# Fitting a nanobody to a bacterial KTSC domain protein

The starting design is a 124-residue nanobody that rests its CDR2 and CDR3 loops, and some framework, against a bacterial KTSC domain-containing protein.

Target: MPGIKMIPVVSSNVESIGYDEKTRRLGVKFLRGAAYVYADVPLEKWQGCDLGGSVGKWLHKEIIGKYASEKVQEATNVRSGD

Starting design: QVQLVESGGGLVQPGGSLRLSCAASGFTISDYNMGWFRQDPGKEREFVAALVVLVNKAAYADSVKGRFTISRDNAKNTLYLQMNNPKPEDTAVYYCARGDPYVRPNIAEEYTYWGQGTQVTVSS

Here is the predicted structure of the unmutated complex.
């Protein structure tokens, strides 16, 4: 995740999550998928992230579909799009 | 030498308040994940709250959200747990713990240093 410090979480779908206050960007790496960066996420929204509970539920309720996202290029074990 | 010493436990009435302290020595608490866990006899340790250093954010178990607040005083190298509106279910031994920054903040087995605990009893 470019410029975003990430922490591991307990989730069936999310491997790690992080937020950068200076750029207001939320990073999410999924266990079985790509990593995404969500733009223009307010600090107060991040402060509501449920790190002690269900990060995945919070993410679907508060972030996905509400903030512009960009897929982060990552290495995979398979060559997709070839 | 790393040490964690909990204090401030005792008897509290439901709806009251109590503040736990964890005095840390041998390291700087702002460099690590610092957590509160609790345990009933014969049960596994349960996550309560943590300060997650890499993202500068508190994490709370659902059972204590809105009632308990974790904080620290860096000048005193001390971690706190403010327990508001405690319930009988909050009765337990409360432990302070230190984990490395890159571990899962709510998993007891990922914390490497532990205090001896302080008993909190919420009377009916």
């Amino acid at each position: 995740m470019p410029g975003i410090k990430m922490i591991p979480v307990v989730s069936s779908n999310v491997e790690s999550i992080g937020y950068d206050e200076k750029t207001r960007r939320l990073g999410v790496k999924f266990l079985r998928g790509a990593a995404y960066v969500y733009a223009d996420v307010p600090l107060e929204k991040w402060q509501g992230c449920d790190l002690g509970g269900s990060v995945g539920k919070w993410l679907h309720k508060e972030i996905i579909g509400k903030y512009a996202s960009e897929k982060v290029q990552e290495a995979t074990n398979v060559r997709s799009g070839d | 030498q790393v040490q964690l010493v909990e204090s401030g436990g005792g008897l509290v009435q439901p709806g009251g308040s109590l503040r736990l302290s964890c005095a840390a020595s041998g390291f700087t608490i702002s460099d690590y994940n610092m957590g509160w866990f609790r345990q009933d006899p014969g049960k596994e340790r349960e996550f309560v709250a943590a300060l997650v250093v890499l993202v500068n954010k508190a994490a709370y178990a659902d059972s204590v959200k809105g009632r308990f607040t974790i904080s620290r005083d860096n000048a005193k190298n001390t971690l706190y747990l403010q327990m508001n509106n405690p319930k009988p279910e909050d009765t337990a031994v409360y432990y302070c713990a230190r984990g490395d920054p890159y571990v899962r903040p709510n998993i007891a087995e990922e914390y490497t240093y532990w205090g001896q605990g302080t008993q909190v009893t919420v009377s009916s």

Numbering is sequential along each chain rather than by an antibody scheme, and residues are the binder's unless assigned to the target. In CDR2, Val52, Leu54 and Val55 gather around target Ile7, while Lys57 lies against target Trp46, Gln47, Cys49 and Leu51. CDR3 meets the target's Pro8–Val10 loop, and framework Lys65 forms a salt bridge with target Asp50. All structures and effects on binding here are computed estimates, not measurements.

## Design 1

Problem: Should I expect V55K/P105A to boost binding?

Solution: No, expect a decline. Val55 sits against target Ile7 and Trp46, and Pro105 in CDR3 grazes target Pro8. The variant cannot be placed reliably. Lysine's charge may suit that hydrophobic patch poorly, and alanine may loosen the loop. The start remains the working design.

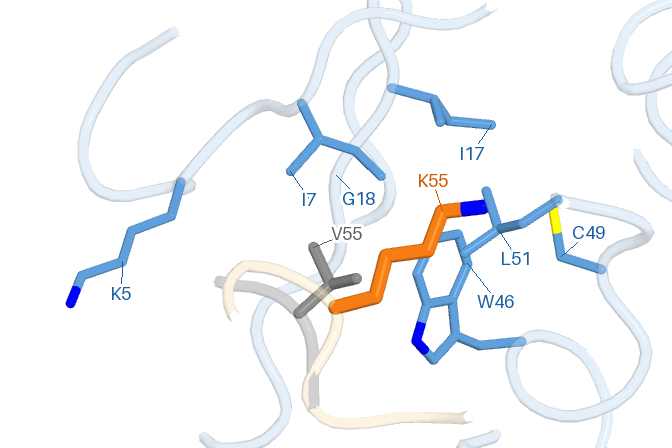
V55K overlaid on the earlier pose near target Ile7 and Trp46, with the old side chain gray, the new one orange and target residues blue. Here and below, any dashes link polar atoms that lie close in one sampled model; the text follows the consensus of the predictions, so the two can differ.

## Design 2

Problem: Does I107V favour or disfavour binding?

Solution: It is predicted to favour binding. Ile107 in CDR3 rests on target Val10, which valine, one carbon smaller, only brushes. Reduced contact does not itself explain the gain. I107V enters the working design.

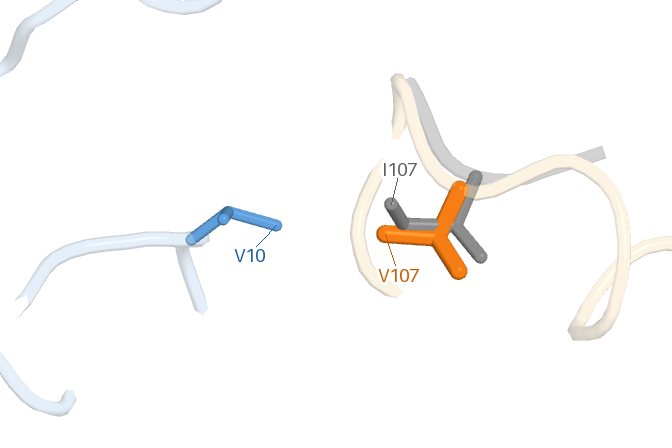
I107V beside target Val10.

## Design 3

Problem: True or false: Y102F/R104Y binds less tightly than the working design?

Solution: True, predicted binding is far weaker. In CDR3, Tyr102 skims target Met6 and Pro8, and Arg104 lies along target Pro8, Val9 and Val10. Removing a hydroxyl and trading a flexible, charged chain for a ring leaves no dependable arrangement. Either change could be responsible.

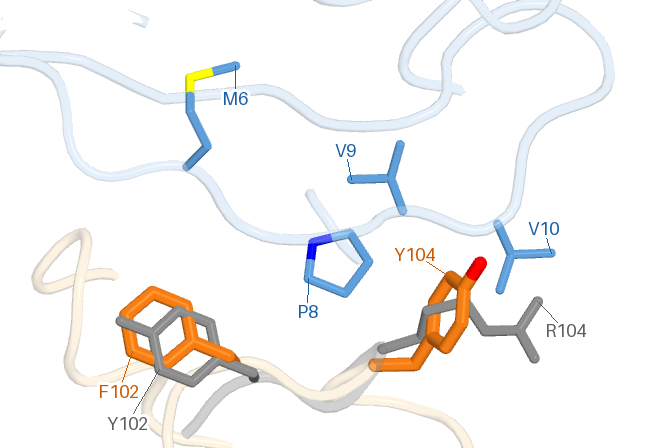
Y102F/R104Y with target Met6, Pro8, Val9 and Val10.

## Design 4

Problem: Should I expect L54K/P105R to boost binding?

Solution: No, expect a steep decline. Leu54 leans on target Ile7 and Pro105 lightly meets target Pro8, whereas the variant's placement is uncertain. Positive charges are plausibly poor partners for these nonpolar residues.

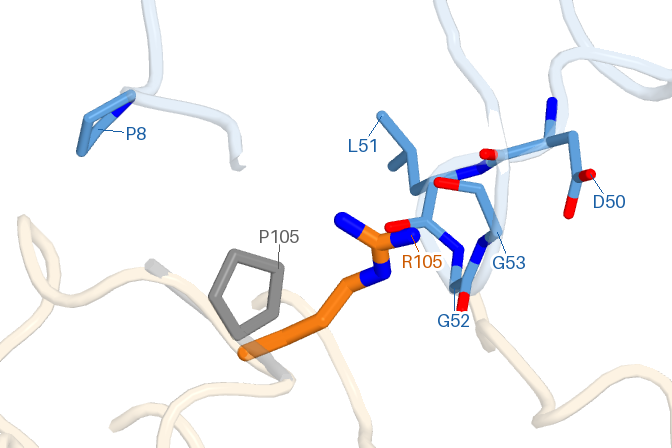
P105R overlaid on the earlier pose near target Pro8, Asp50 and Leu51.

## Design 5

Problem: Does K57V favour or disfavour binding?

Solution: It strongly disfavours predicted binding. Lys57 stretches across target Trp46 and Leu51 and hydrogen-bonds to the backbone of target Gln47 and Cys49. With valine, no convincing complex emerges. It cannot make those bonds and may be too short to compensate through packing.

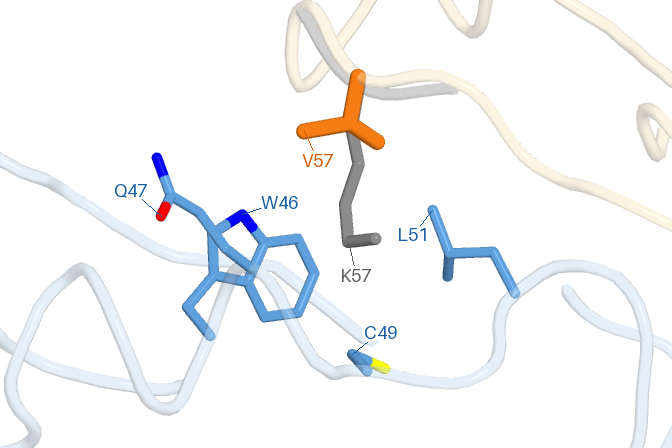
K57V overlaid on the earlier pose near target Trp46, Gln47, Cys49 and Leu51.

## Design 6

Problem: True or false: Y102M/V103T binds less tightly than the working design?

Solution: True, it is expected to bind much less tightly. Both original residues graze target Pro8, and Tyr102 also brushes target Met6. Losing the ring and making position 103 polar leaves the docking unresolved, which such faint contacts do not explain.

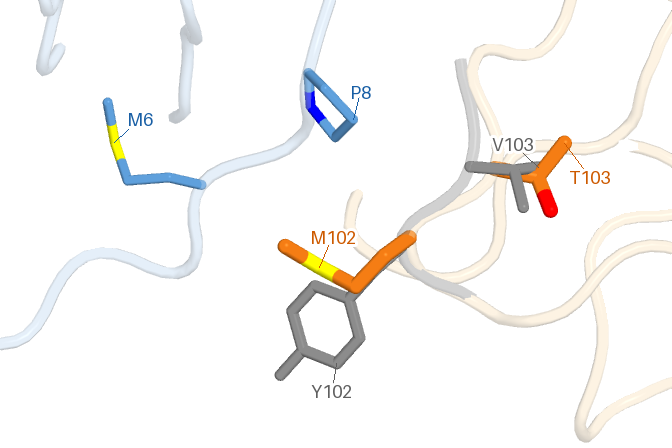
Y102M/V103T overlaid on the earlier pose near target Met6 and Pro8.

## Design 7

Problem: Should I expect Y102L to boost binding?

Solution: No, expect a large drop. Although Tyr102 scarcely reaches target Met6 and Pro8, leucine alone is enough to unsettle the modelled complex. The tyrosine may help shape CDR3.

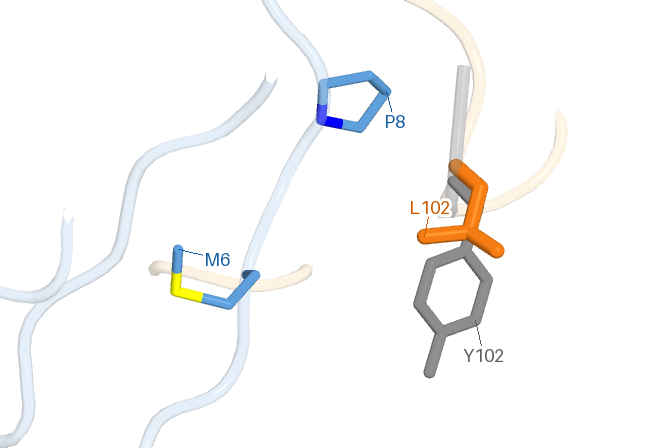
Y102L overlaid on the earlier pose near target Met6 and Pro8.

## Design 8

Problem: Does Y102T/N106D favour or disfavour binding?

Solution: It is predicted to disfavour binding heavily. Asn106 in CDR3 lightly meets target Val10, Leu51 and Gly52, and the variant has no clear placement. Aspartate brings a charge to uncharged neighbours, but losing the Tyr102 ring could suffice.

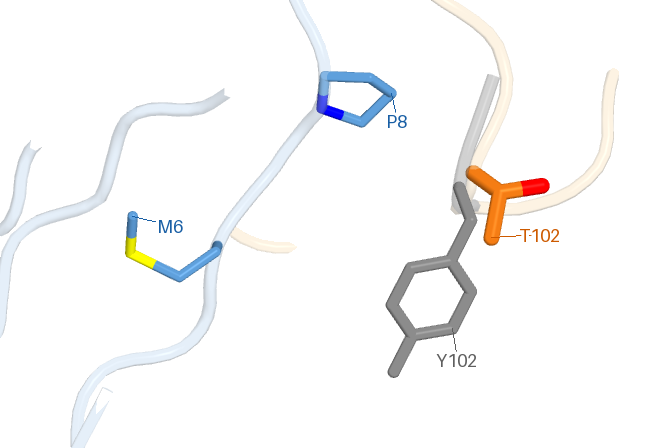
Y102T overlaid on the earlier pose near target Met6 and Pro8.

## Design 9

Problem: True or false: P105K/V107I binds less tightly than the working design?

Solution: True, computed binding falls sharply. Pro105 and Val107 just reach target Pro8 and Val10, respectively, and no reliable fit survives their replacement. Isoleucine undoes the earlier improvement, while lysine may cost the loop the stiffness proline provides.

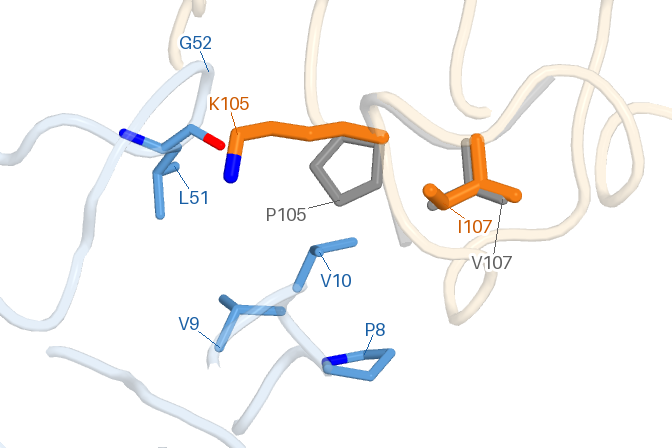
P105K/V107I overlaid on the earlier pose near target Pro8, Val10 and Leu51.

## Design 10

Problem: Should I expect V55W/K57I to boost binding?

Solution: Yes, a large boost is predicted. Trp55 keeps valine's contacts with target Ile7 and Trp46, extends to target Gly18 and Tyr19, and hydrogen-bonds to that tyrosine's backbone. Its broad ring suits the open surface beside a glycine and carries an NH donor. Ile57 gives up lysine's hydrogen bonds and its contact with target Cys49, yet still covers target Trp46, Gln47 and Leu51, perhaps because it reaches farther than valine.

Nearby, Pro105 settles onto target Ile7 as Val52 and Leu54 ease off it, and Arg104 loses its packing against target Val10. Neither change is tested alone, so the credit is shared. Both join I107V in the working design.

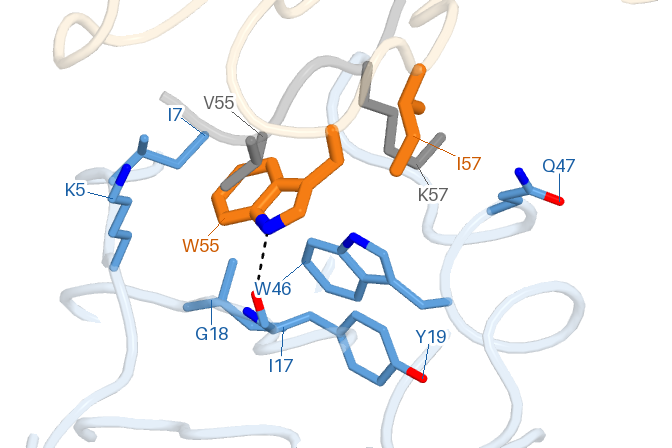
V55W/K57I with target Ile7, Gly18, Tyr19, Trp46 and Gln47.

## Design 11

Problem: Does L54F favour or disfavour binding?

Solution: It is expected to disfavour binding greatly. Leu54 now rests against target Lys5. Phenylalanine is also hydrophobic, but yields no trustworthy complex, possibly because its rigid ring fits this spot poorly.

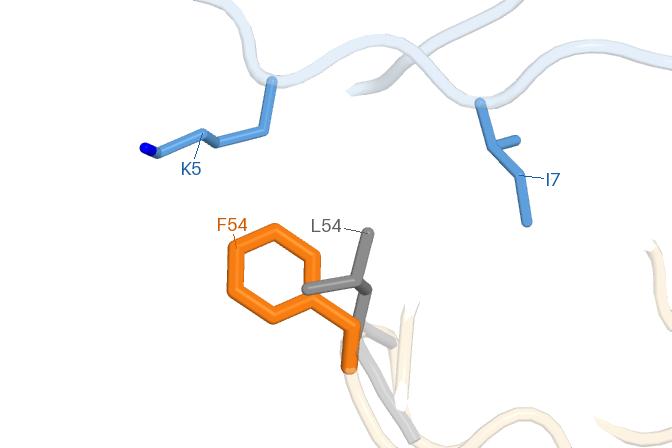
L54F beside target Lys5 and Ile7.

## Design 12

Problem: True or false: W55V/Y102N binds less tightly than the working design?

Solution: True, modelled binding weakens. Val55 retains target Ile7 and Trp46, hydrogen-bonding to the latter through its own backbone, but loses target Gly18 and Tyr19. Where Tyr102 skims target Lys5 through Pro8, asparagine brushes only the proline.

Val52 and Leu54 return to target Ile7 in place of Pro105, Arg104 regains target Val10, and Asn106 loses a hydrogen bond to the backbone of target Gly52. This reversal suggests that tryptophan supports the rearranged interface, though Y102N may contribute to the decline.

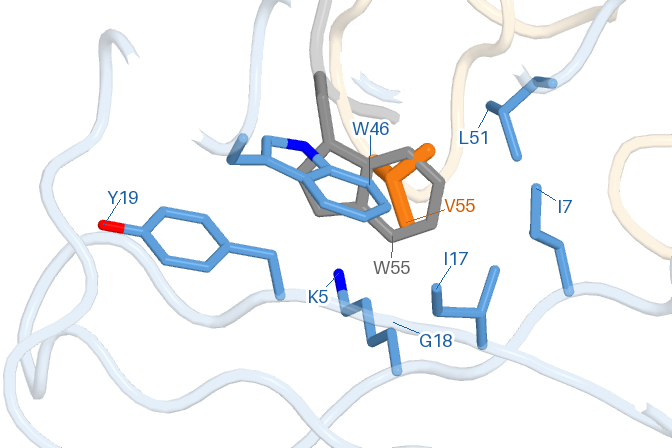
W55V with target Ile7, Gly18, Tyr19 and Trp46.

## Design 13

Problem: Should I expect Y102W to boost binding?

Solution: No, expect a severe decline. Tyrosine's light contact with target Lys5 through Pro8 gives way to an uncertain placement. An aromatic ring is apparently not enough, and size or the hydroxyl may matter.

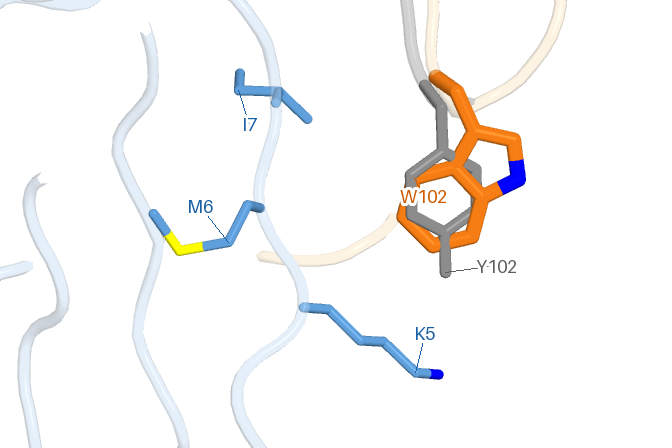
Y102W overlaid on the earlier pose near target Lys5, Met6 and Ile7.

## Design 14

Problem: Does P101I/Y102V favour or disfavour binding?

Solution: It strongly disfavours computed binding. Pro101, like Tyr102, only grazes target Ile7, yet the variant finds no settled fit. Adjacent branched side chains replacing proline and tyrosine may reshape CDR3.

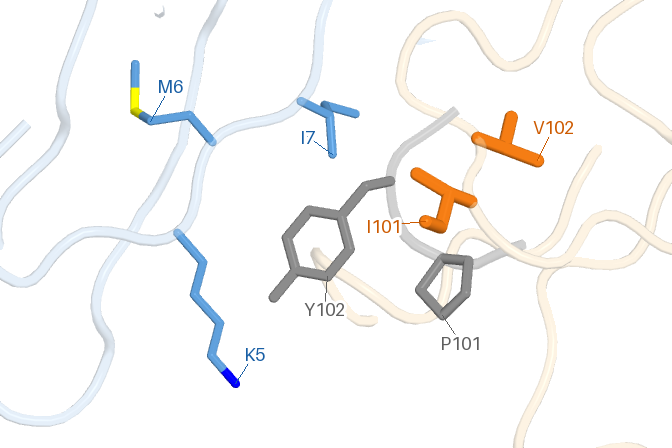
P101I/Y102V overlaid on the earlier pose near target Lys5, Met6 and Ile7.

## Design 15

Problem: True or false: W55T/N106R binds less tightly than the working design?

Solution: True, it is predicted to bind far less tightly. Threonine is probably too small to reach target Tyr19 as tryptophan does, and arginine may be too long to copy asparagine's bond to target Gly52. The new contacts cannot be assigned with confidence.

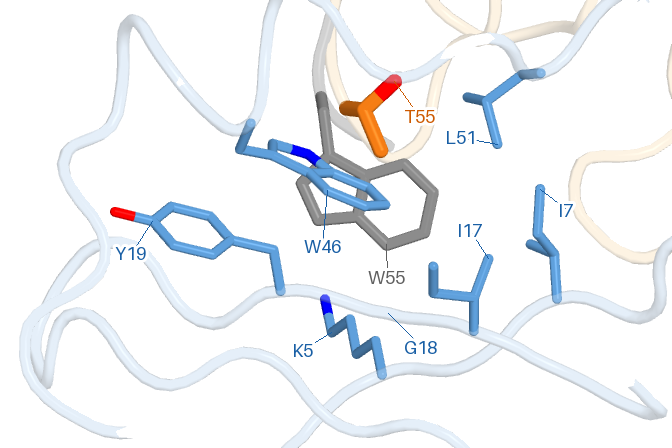
W55T overlaid on the earlier pose near target Ile7, Tyr19 and Trp46.

## Design 16

Problem: Should I expect W55V/Y102L to boost binding?

Solution: No, expect a major loss. The rings facing target Tyr19 and the target's Lys5–Pro8 stretch are both gone, and no credible docking remains. Design 12 differs only by having asparagine at 102 and suffers less, so leucine seems the poorer substitute.

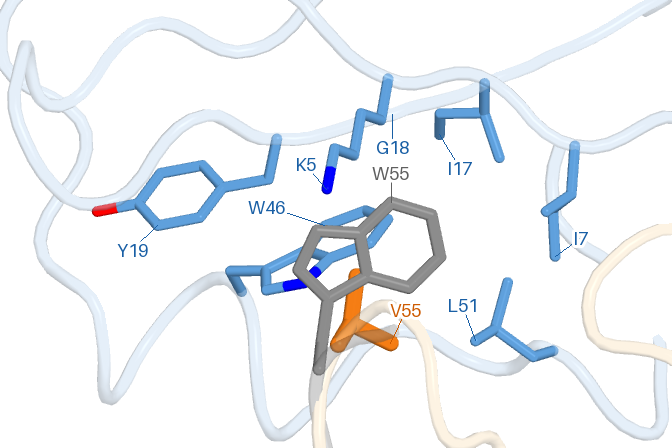
W55V overlaid on the earlier pose near target Ile7, Tyr19 and Trp46.

## Design 17

Problem: Does N106E favour or disfavour binding?

Solution: It is predicted to disfavour binding sharply. Asn106 hydrogen-bonds to the backbone of target Gly52, while glutamate leaves the complex undefined. Longer, negatively charged and lacking an amide donor, it probably cannot reproduce that bond.

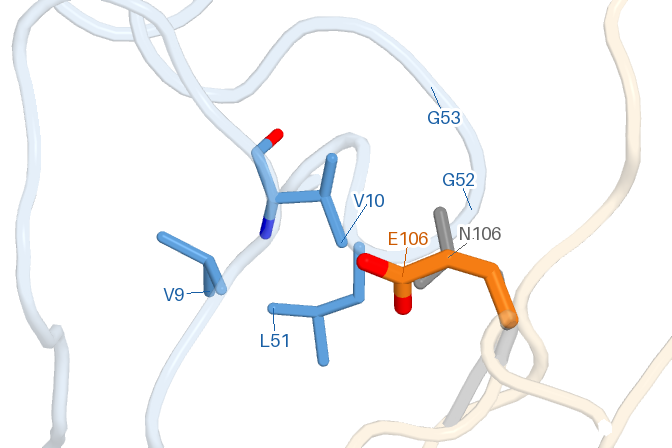
N106E overlaid on the earlier pose near target Val10, Leu51 and Gly52.

## What the target wants

The best design is Design 10, carrying V55W/K57I/I107V: QVQLVESGGGLVQPGGSLRLSCAASGFTISDYNMGWFRQDPGKEREFVAALVVLWNIAAYADSVKGRFTISRDNAKNTLYLQMNNPKPEDTAVYYCARGDPYVRPNVAEEYTYWGQGTQVTVSS

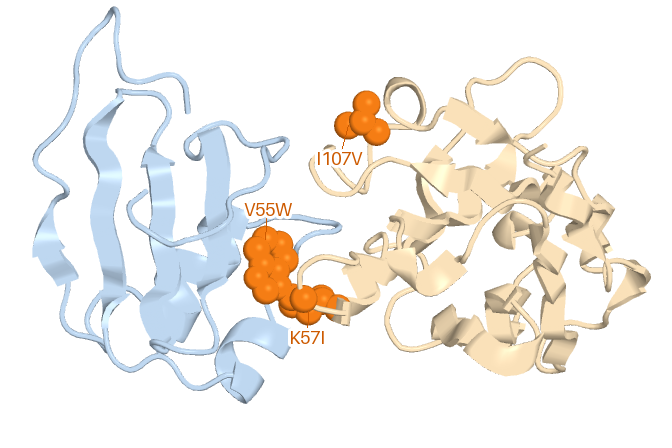
The final complex, with the target pale blue, the binder pale orange and side chains that differ from the start as orange spheres.

Its predicted binding is far better than the start's, with moderate confidence in the interface. The predictions favour a hydrophobic CDR2 over target Ile7, Trp46 and Leu51: tryptophan at 55, reaching the backbone of target Tyr19, paired with isoleucine at 57, and leucine at 54 against target Lys5. In CDR3 they favour valine at 107, a short amide at 106 for target Gly52, and tyrosine at 102 despite its faint contacts.

Arg104 and Pro105 cover target Ile7 through Val9 and seem worth keeping, though neither is changed alone. Phe47 on target Gly52, Val52 and Ala59 on target Leu51, and the Lys65 salt bridge remain untested, as does the possible repulsion between Asp62 and target Asp50.

The predictions argue against phenylalanine at 54, valine at 57 alongside Val55, and replacing Tyr102. They also disfavour the designs that shrink Trp55 or put a charge at 54, 55, 105 or 106, although most of that evidence comes from paired changes.